Editing an antibody Fv against 2-hydroxychromene-2-carboxylate isomerase

The target is 2-hydroxychromene-2-carboxylate isomerase from Actinomycetota, possibly a single domain of it.

Target sequence: MAATLYFDLGSPYVYLAVERLARFDLGDVRLRPVSLGALFKYTGRSSWGLGPDREGGMAEVERRAAEYGLPPVRWPEGWPGNYLRANRACVAAEEAGRLEPFVTTALRLAFVEGADLGGEEAYLEAARLVGLDPEAVRVRIEEQELKDRLREYTDAAHASGVVGVPTVQVGETLFWGDDRLEAAAAAANSSNKGEN

Starting design: VH: QVQLVQSGAEVKKPGSSVKVSCKVSGGTFNEFPFNWVRQAPGQGLEWMGRINANDGNTNYAQKFQGRVTITADESTSTAYMELSSLRSEDTAVYYCARRDDQYVLAIWGQGTMVTVSS VL: DIQMTQSPSSLSASVGDRVTITCQASQDVDFDLNWYQHKPGKAPNLLISDANKLRTGVPSRFSGSGSGTHFTFTISSLQPEDIATYYCQHDEDFLTVTFGQGTKLEIK

Predicted starting complex, target first:
């Protein structure tokens, strides 16, 4: 059964999930960029990075990274910031057939090297590293069609029950969290014998 | 359906204070922050500040910092805005406002006219 | 601290005219921009949320468009009851509320 991973590049949990996708039998996972800021608005929530749980949340992300065998997390200056343009760059990368390498590269720049994806330098470098023209990306992400598409992706995800990222969808079932990948793989495999 | 009902019109002298009340009915009092907005004659809508009723946390617009105090009383389902050191330019209609279940600032009290005159 | 700048500050039009008001945000606010109608003696009335979502019960002659930093509010055919001041508005993370300076609409 095909799986979809909903993500926003500003989320450290998305980084944790993406680095672990290959460890699970999920097949080819479709990546779908969304705006976590919009999901927060739709559900009346806010980032723990802006509240009293910031230090505890950062420590938990660092603990999970170590548990997963990943490099020490290096937090971007000013995290959490505004990642709308970086997420629209994901849509531009999708149009060019480079979405997966762009997402992996951008998340490593952000959470391994501490680059600020709220600034164009970081997400345009991710574009260059994966063979996209940074100037074409810079122009494309300001076009109304691309802004509308990220909103459409976000609203469709929310209509399906997505309230946070990362979320893996298998059929009608949602698995919210980087720590739900094994459960998502089990769900995907429990119906495989009926597919052709 | 949530309704916000405000206290009645007031006439105040310069240098005094005013405290406007906003009572919530038909919904959960502490689920969403209460906002206070005013409009002076010939002026636009001006946000003054807000309170999170669940923990008492407040944010005030810089223009009103030091003169405005916003409080909430869960036992009476009532929010309050107090403005001190009144001047004639504080003559305005004062509104309380709250978010609806779609998290948009759509629920408004009827407004309270405060007139400051010597 | 996001600033909202409306244009024009006032406008006169005839019944039946198409009316357009713009709002410029100082930073990218995505689609998080609302439009209010405010008549003297009444509470502000939310017409449009999230740039272009028409609120229930609001006449279809009202519409909104745009995203990012540039937004447009339109009345397709002005009616006498549309005399009001119109405001764009943005929330920043449920912490602060910002209104544009307003556009006063009058009938010729």
């Amino acid at each position: 059964m095909a799986a979809t991973l909903y993500f926003d590049l500003g989320s450290p949990y998305v980084y944790l999930a993406v680095e672990r996708l290959a460890r699970f039998d999920l097949g080819d996972v479709r990546l779908r960029p969304v705006s976590l800021g919009a999901l927060f608005k739709y559900t009346g929530r806010s980032s723990w990075g802006l509240g009293p749980d910031r230090e505890g949340g950062m420590a938990e992300v660092e603990r999970r990274a170590a548990e997963y065998g990943l490099p020490p997390v290096r937090w971007p200056e000013g995290w959490p910031g505004n990642y709308l343009r970086a997420n629209r760059a994901c849509v531009a990368a999708e149009e060019a057939g480079r979405l997966e390498p762009f997402v992996t590269t951008a998340l490593r720049l952000a959470f391994v090297e501490g680059a600020d994806l709220g600034g164009e330098e970081a997400y345009l470098e991710a574009a260059r590293l994966v063979g996209l023209d940074p100037e074409a990306v810079r122009v494309r992400i300001e076009e109304q069609e691309l802004k509308d598409r990220l909103r459409e992706y976000t609203d469709a995800a929310h209509a399906s029950g997505v309230v946070g990222v990362p979320t893996v969808q298998v059929g009608e079932t949602l698995f919210w969290g980087d720590d739900r990948l094994e459960a998502a793989a089990a769900a995907a495999n429990s119906s495989n014998k009926g597919e052709n | 359906q949530v309704q916000l009902v405000q206290s009645g019109a007031e006439v105040k002298k310069p240098g005094s204070s005013v405290k406007v009340s906003c009572k919530v009915s038909g919904g959960t009092f502490n689920e969403f922050p209460f906002n206070w907005v005013r409009q002076a004659p010939g002026q636009g809508l001006e946000w003054m500040g807000r309170i999170n009723a669940n923990d008492g946390n407040t944010n005030y617009a810089q223009k009103f910092q030091g003169r405005v105090t916003i409080t909430a009383d869960e036992s009476t389902s009532t929010a309050y805005m107090e403005l001190s050191s009144l001047r004639s330019e504080d003559t305005a209609v004062y509104y309380c406002a709250r978010r609806d279940d779609q998290y948009v600032l759509a629920i408004w009290g009827q407004g309270t006219m405060v007139t400051v005159s010597s | 601290d996001i600033q909202m700048t409306q244009s024009p500050s006032s406008l006169s039009a005839s019944v039946g005219d198409r009316v357009t008001i713009t709002c410029q945000a100082s930073q990218d606010v995505d689609f998080d921009l609302n439009w209010y109608q405010h008549k003297p003696g009444k509470a502000p009335n939310l017409l449009i949320s999230d740039a272009n979502k028409l609120r229930t019960g609001v006449p279809s002659r009202f519409s909104g468009s745009g995203s990012g930093t540039h937004f447009t509010f339109t009345i397709s055919s002005l009616q006498p009851e549309d005399i009001a001041t119109y405001y764009c508005q943005h929330d920043e993370d449920f912490l602060t509320v910002t209104f544009g300076q307003g556009t006063k609409l009058e009938i010729k």

Numbering runs sequentially along each chain, not by an antibody scheme, and binder residues are marked VH or VL. All structures and effects here are computed, and none has been confirmed by experiment.

The starting Fv meets the target mostly through VL. In CDR-L1, VL D28 forms salt bridges with target R85 and R88, and VL D32 forms one with target K41. Between them, VL D30 lies against target L84, and VL F31 against target K147 and R151. CDR-L2 also faces R151, with hydrogen bonds from VL D50 and N52 and the like charge of VL K53 nearby. Framework residue VL S67 hydrogen-bonds to target Q144. VL F94 rests on target G44, and VH Y103 covers target Y42, T43 and G44.

1. The first mutant is VL D28Q/F31K/D50N. VL D28 pairs with target R85 and R88, VL F31 leans on target K147 and R151, and VL D50 shares a backbone hydrogen bond with R151. The result is a large predicted loss, and the starting design stays. The mutant cannot be placed reliably on the target. Removing two acids and adding a lysine probably suits this basic surface poorly, though the three effects cannot be separated.

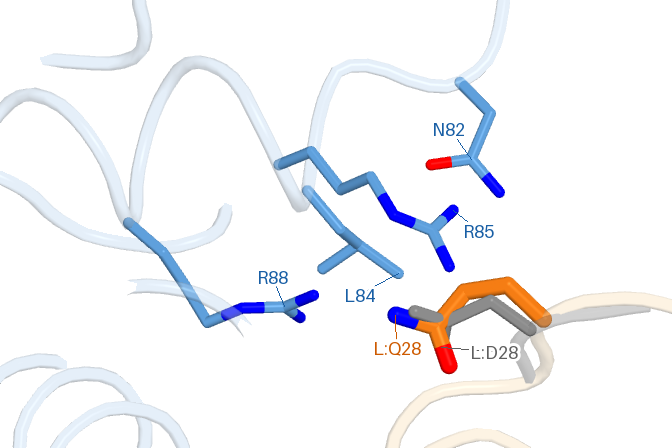
VL D28Q laid onto the earlier design's pose near target N82, L84, R85 and R88, with the old side chain gray, the new one orange and target residues blue. In every panel, a dashed line is a polar contact in that particular model; the description keeps to bonds found in a majority of the models.

2. VL D32Q changes the CDR-L1 aspartate that lies against target K41 and forms a salt bridge with it. This mutant is predicted to bind worse than the starting design and is dropped. Its pose is uncertain, so no new contacts can be assigned. Glutamine can hydrogen-bond but has no charge, which suggests that the ion pair with the lysine matters.

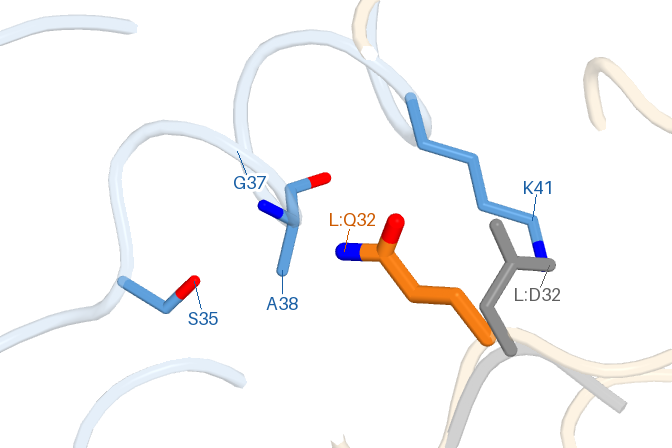
VL D32Q with target S35, G37, A38 and K41.

3. VL D32Q/N52E combines the same edit opposite target K41 with a change to the CDR-L2 asparagine that hydrogen-bonds to target R151. The calculation disfavors the pair, and the starting design is retained. Again no dependable pose emerges. VL D32Q is unfavorable alone, so the added glutamate evidently fails to rescue it, but its own effect is unknown.

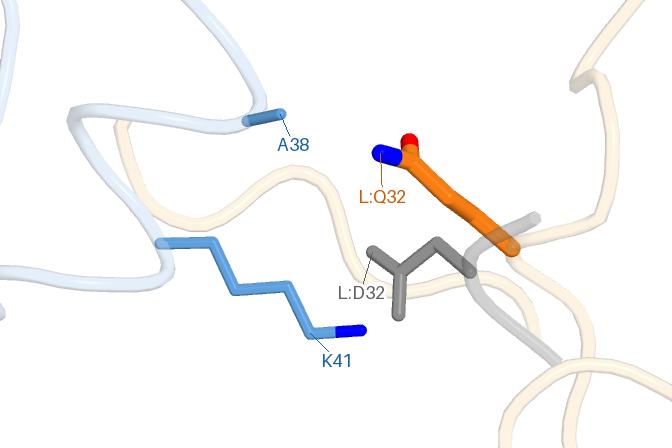
VL D32Q beside target A38 and K41.

4. VL D28A trims to a methyl group the side chain that bridges to target R85 and R88. The edit is expected to reduce affinity and is not kept. The modelled placement is too uncertain to read contacts from. Alanine offers neither charge nor hydrogen bonds to the two helical arginines, so the acid probably helps anchor CDR-L1.

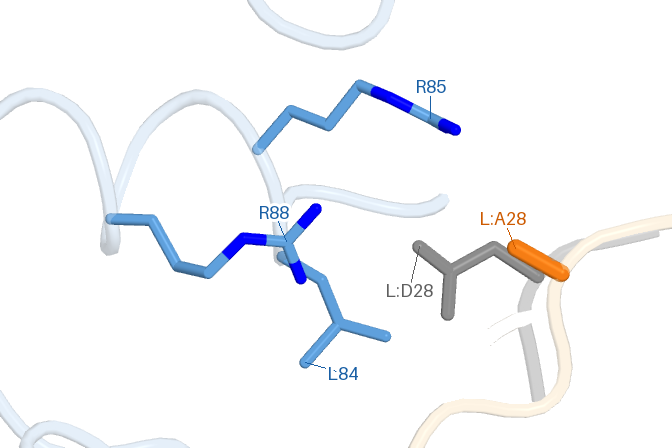
VL D28A laid onto the earlier design's pose, with target L84, R85 and R88.

5. VL D30Y puts an aromatic ring in place of a CDR-L1 aspartate whose only partner is target L84. It brings a large predicted gain and becomes the best design so far. The tyrosine keeps L84 and also reaches target S35, A38 and R151. VL D32 loses its close packing with target K41 but retains the salt bridge. The ring probably fills a partly nonpolar space between target helices, where a short, charged side chain has little to offer.

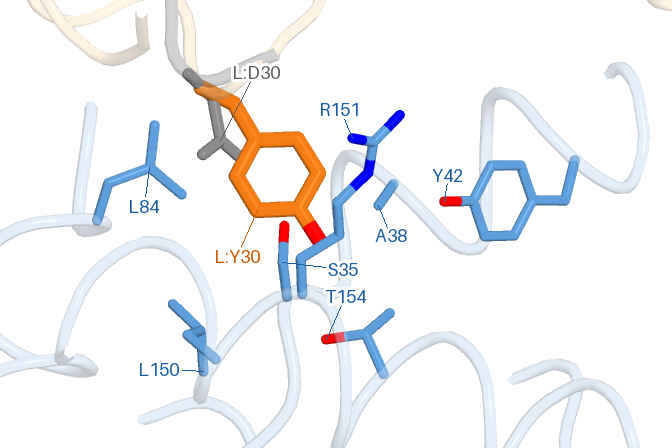
VL D30Y among target S35, A38, Y42, L84, L150, R151 and T154.

6. VH Y103E alters the CDR-H3 tyrosine, which in the best design so far rests against target Y42 and G44. It is computed to be strongly unfavorable and is discarded. The glutamate touches only Y42. A flat ring can lie across a helix end and the exposed backbone of a glycine, whereas glutamate covers less surface and finds no salt bridge here, which may explain the loss.

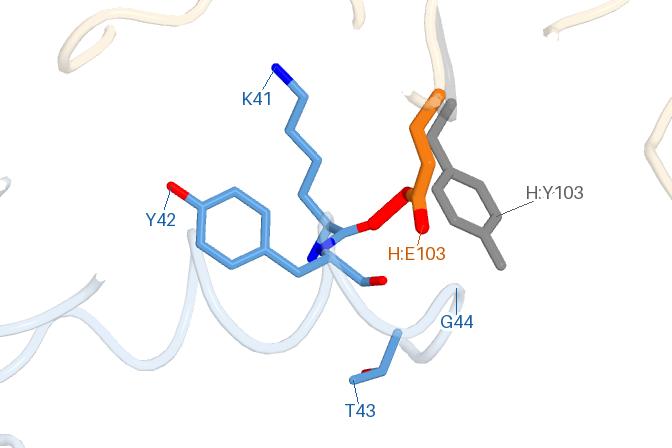
VH Y103E with target K41, Y42, T43 and G44.

7. VL F31S/D32Q changes the phenylalanine lying against target K147 and R151 along with the aspartate paired with target K41. The mutant is predicted to bind much worse, so the best design so far stands. No trustworthy pose is found. Serine probably cannot replace a ring against the long stems of lysine and arginine. However, VL D32Q already costs something on the starting design, and the serine's share is not isolated.

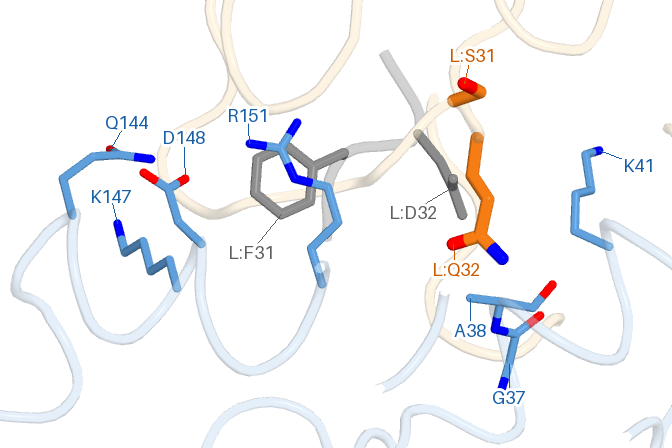
VL F31S/D32Q with target A38, K41, Q144, K147, D148 and R151.

8. VL Q27N/F94N edits two loops. VL Q27 in CDR-L1 only grazes target N82, and VL F94 in CDR-L3 sits on target G44. The calculation favors this mutant, and both edits are carried forward. VL N27 hydrogen-bonds to target R85, and VL N94 to the backbone of target R45. Elsewhere, VL Y30 gains target L150, and VL L95 settles against target S46 and L50. The short amides may let both loops seat more closely, but neither edit can be credited separately.

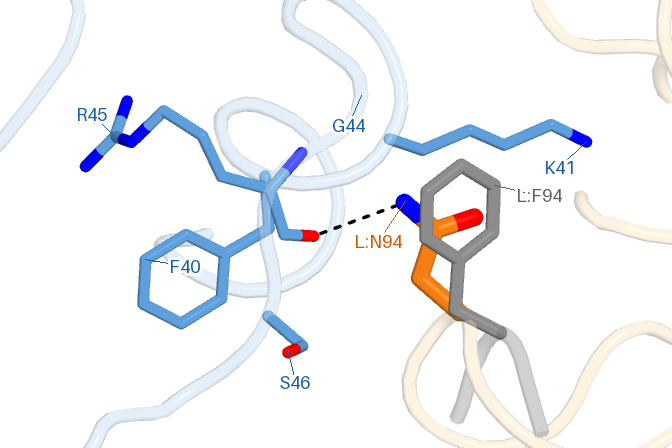
VL F94N with target F40, K41, G44, R45 and S46.

9. VL F31Y adds a hydroxyl to the ring that lies along target K147 and R151. Predicted binding is essentially unchanged, and phenylalanine stays. The tyrosine keeps the R151 contact and hydrogen-bonds to target D148 and to the backbone of K147 and D148, while VL Y30 loses touch with target L150. The new bonds may only repay that lost packing and the cost of taking the hydroxyl out of water.

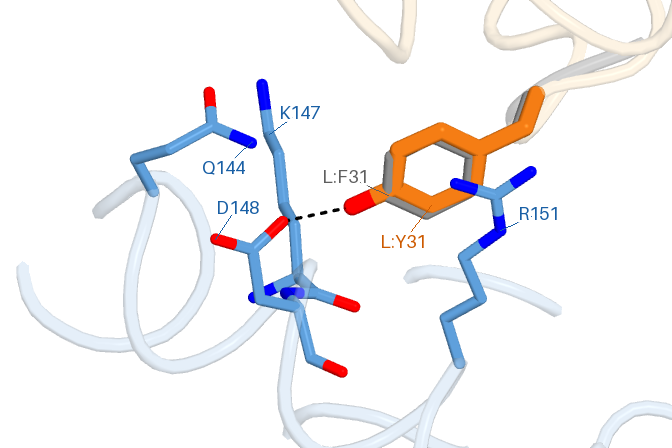
VL F31Y with target Q144, K147, D148 and R151.

10. The next mutant joins VH Y103W with VL V29D/L95H. VH Y103 covers target Y42, T43 and G44, VL V29 brushes target L84, and VL L95 contacts target S46 and L50. Together the edits are expected to reduce affinity sharply, and none is kept. The Fv has no well-defined position on the target. Tryptophan may be too bulky, aspartate may disturb the shape of CDR-L1, or histidine may suit L50 less than leucine does. This mutant cannot distinguish among these possibilities.

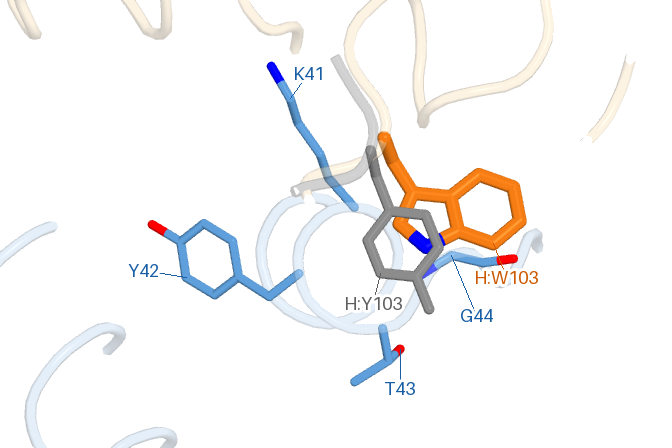
VH Y103W laid onto the earlier design's pose, with target K41, Y42, T43 and G44.

11. VH D55N is paired with VL K53R. VH D55 in CDR-H2 has no consistent target partner, and VL K53 in CDR-L2 sits near the like charge of target R151. The calculation is roughly neutral, and the best design so far is unchanged. VH N55 still makes no lasting contact, and VL R53 touches R151 only lightly. Exchanging one positive side chain for another probably leaves the electrostatics much as they were.

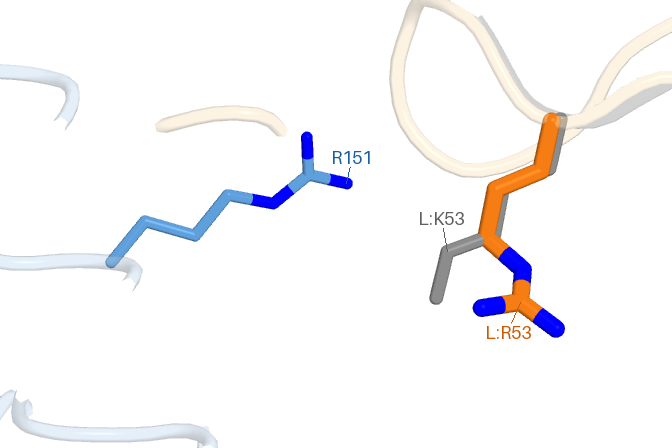
VL K53R beside target R151.

12. VH F32Y comes with VL Y30D. VH F32 in CDR-H1 makes no regular target contact, whereas VL Y30 touches target S35, A38, L84, L150 and R151. The pair gives a large predicted loss and is set aside. VH Y32 gains no partner, VL D30 keeps only L84, and the hydrogen bond from VL N52 to R151 disappears. The contacts point to the missing VL ring as the likelier cause, although two edits are involved.

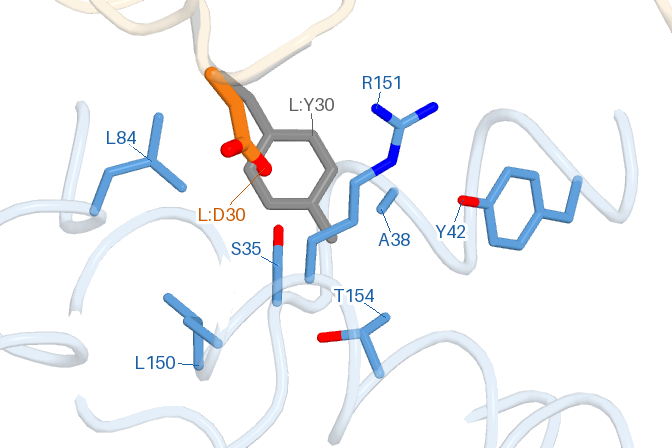
VL Y30D among target S35, A38, Y42, L84, L150, R151 and T154.

13. VH N57F replaces a CDR-H2 asparagine that does not consistently reach the target. The mutant is predicted to bind about as well as the best design so far and is not adopted. The phenylalanine lies against target G51 and P52. Aromatic rings often stack well on proline, but this loop contact may be too peripheral to count for much alone.

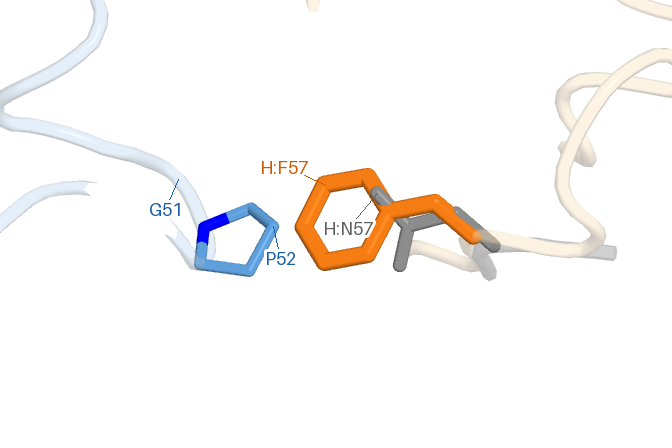
VH N57F with target G51 and P52.

14. VH Q102E adds a negative charge in CDR-H3, where the glutamine has no persistent target contact. The edit is computed to be unfavorable, so glutamine remains. The glutamate makes only a glancing contact with target K41 and forms no salt bridge. The contacts do not explain the loss.

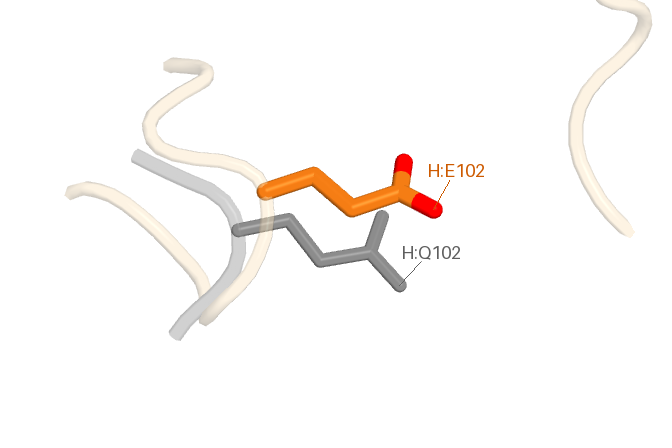
VH Q102E, with no target residue close enough to be drawn.

15. VL N94D swaps an amide for an acid at the CDR-L3 position that hydrogen-bonds to the backbone of target R45. The calculation disfavors it, and asparagine is retained. The aspartate holds no stable contact, VL L95 loses target S46, and VL Y30 loses target L150. Asparagine can donate a hydrogen bond to a backbone carbonyl and aspartate normally cannot, so a missing donor is a plausible cause.

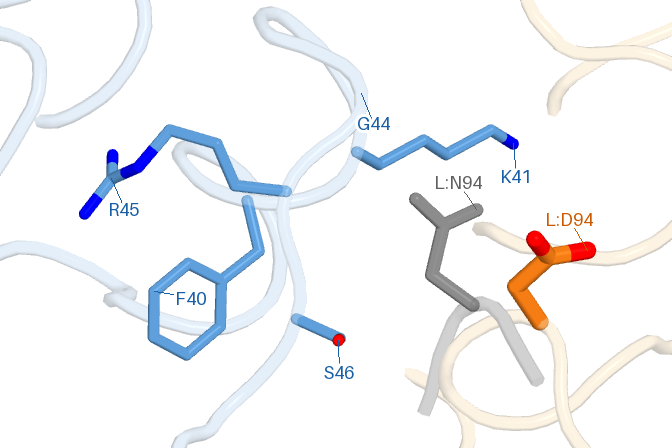
VL N94D with target F40, K41, G44, R45 and S46.

16. VL Y30D now comes alone, replacing the ring that contacts target S35, A38, L84, L150 and R151. It is predicted to bind far worse, and the tyrosine stays. Only the L84 contact survives. This edit is therefore enough to produce a loss like that of mutant 12, and it supports the idea that filling this space matters.

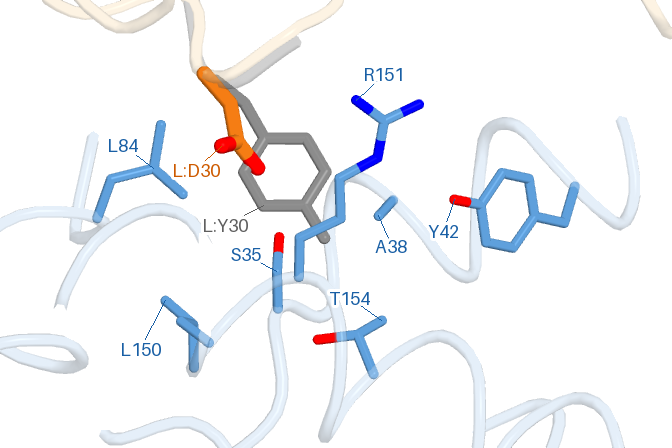
VL Y30D as a single edit, with target S35, A38, Y42, L84, L150, R151 and T154.

17. VH N57F is combined with VL N52D/D93N. VH N57 has no regular partner, VL N52 hydrogen-bonds to target R151, and VL D93 lies against target L50. The mutant is expected to enhance affinity and becomes the best design so far. VH F57 again meets target G51 and P52, VL D52 forms a salt bridge with R151, and VL N93 keeps the L50 contact. The new ion pair and the removal of a charge beside a leucine are both plausible contributors. VH N57F is neutral alone, which hints at the VL edits, but neither is isolated.

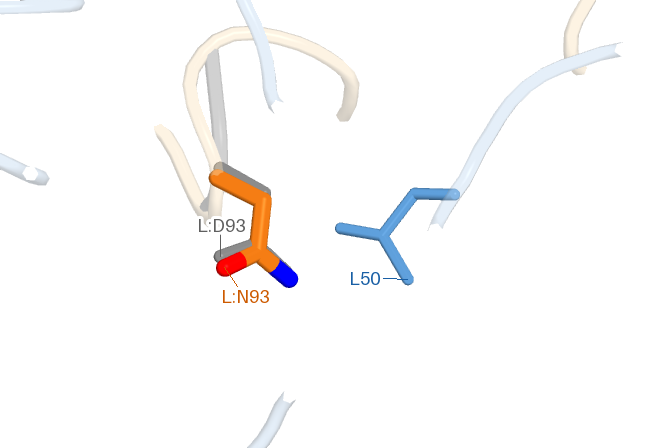
VL D93N beside target L50.

Mutant 17 is the overall best. It carries VH N57F and VL Q27N/D30Y/N52D/D93N/F94N, has a confidently modelled interface, and is predicted to bind far better than the starting design.

Final design: VH: QVQLVQSGAEVKKPGSSVKVSCKVSGGTFNEFPFNWVRQAPGQGLEWMGRINANDGFTNYAQKFQGRVTITADESTSTAYMELSSLRSEDTAVYYCARRDDQYVLAIWGQGTMVTVSS VL: DIQMTQSPSSLSASVGDRVTITCQASNDVYFDLNWYQHKPGKAPNLLISDADKLRTGVPSRFSGSGSGTHFTFTISSLQPEDIATYYCQHDENNLTVTFGQGTKLEIK

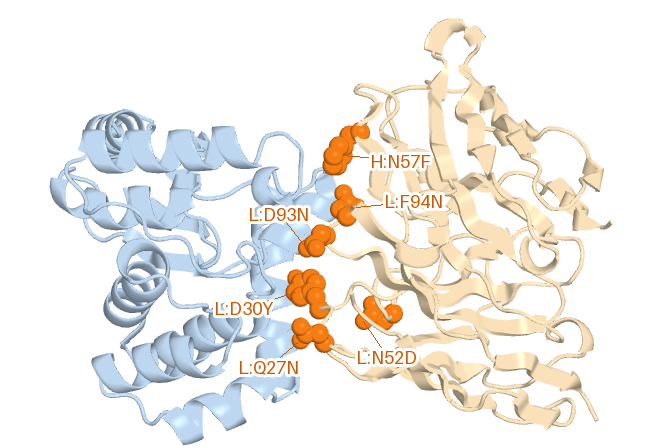
The whole final complex, with the target pale blue, the binder pale orange and the side chains that differ from the start as orange spheres.

For this target, the predictions favor aromatic rings at three positions. The clearest is tyrosine at VL 30, in the space bounded by target S35, A38, L84, L150 and R151. Tyrosine at VH 103 covers target Y42 to G44, and phenylalanine or tyrosine at VL 31 lies along target K147 and R151.

They also favor acids that pair directly with the target's basic residues: aspartate at VL 28 for R88 and at VL 32 for K41. The final design adds salt bridges from VL D50 to target K41 and from VL D52 to target R151, though neither position is tested alone. Toward the target's loop at R45, the calculation prefers asparagine to aspartate at VL 94, with VL L95 beside it against target S46 and L50. Asparagines at VL 27 and 93 and phenylalanine at VH 57 are favored only as parts of combinations.

The edits to avoid, by these predictions, are those that neutralize VL D28 or D32 or put an acid at VL 30, VL 94, VH 102 or VH 103. Although the surface is basic, negative charge appears useful only where it has a well-placed partner, and extra contacts, such as those of VL Y31, need not improve predicted binding.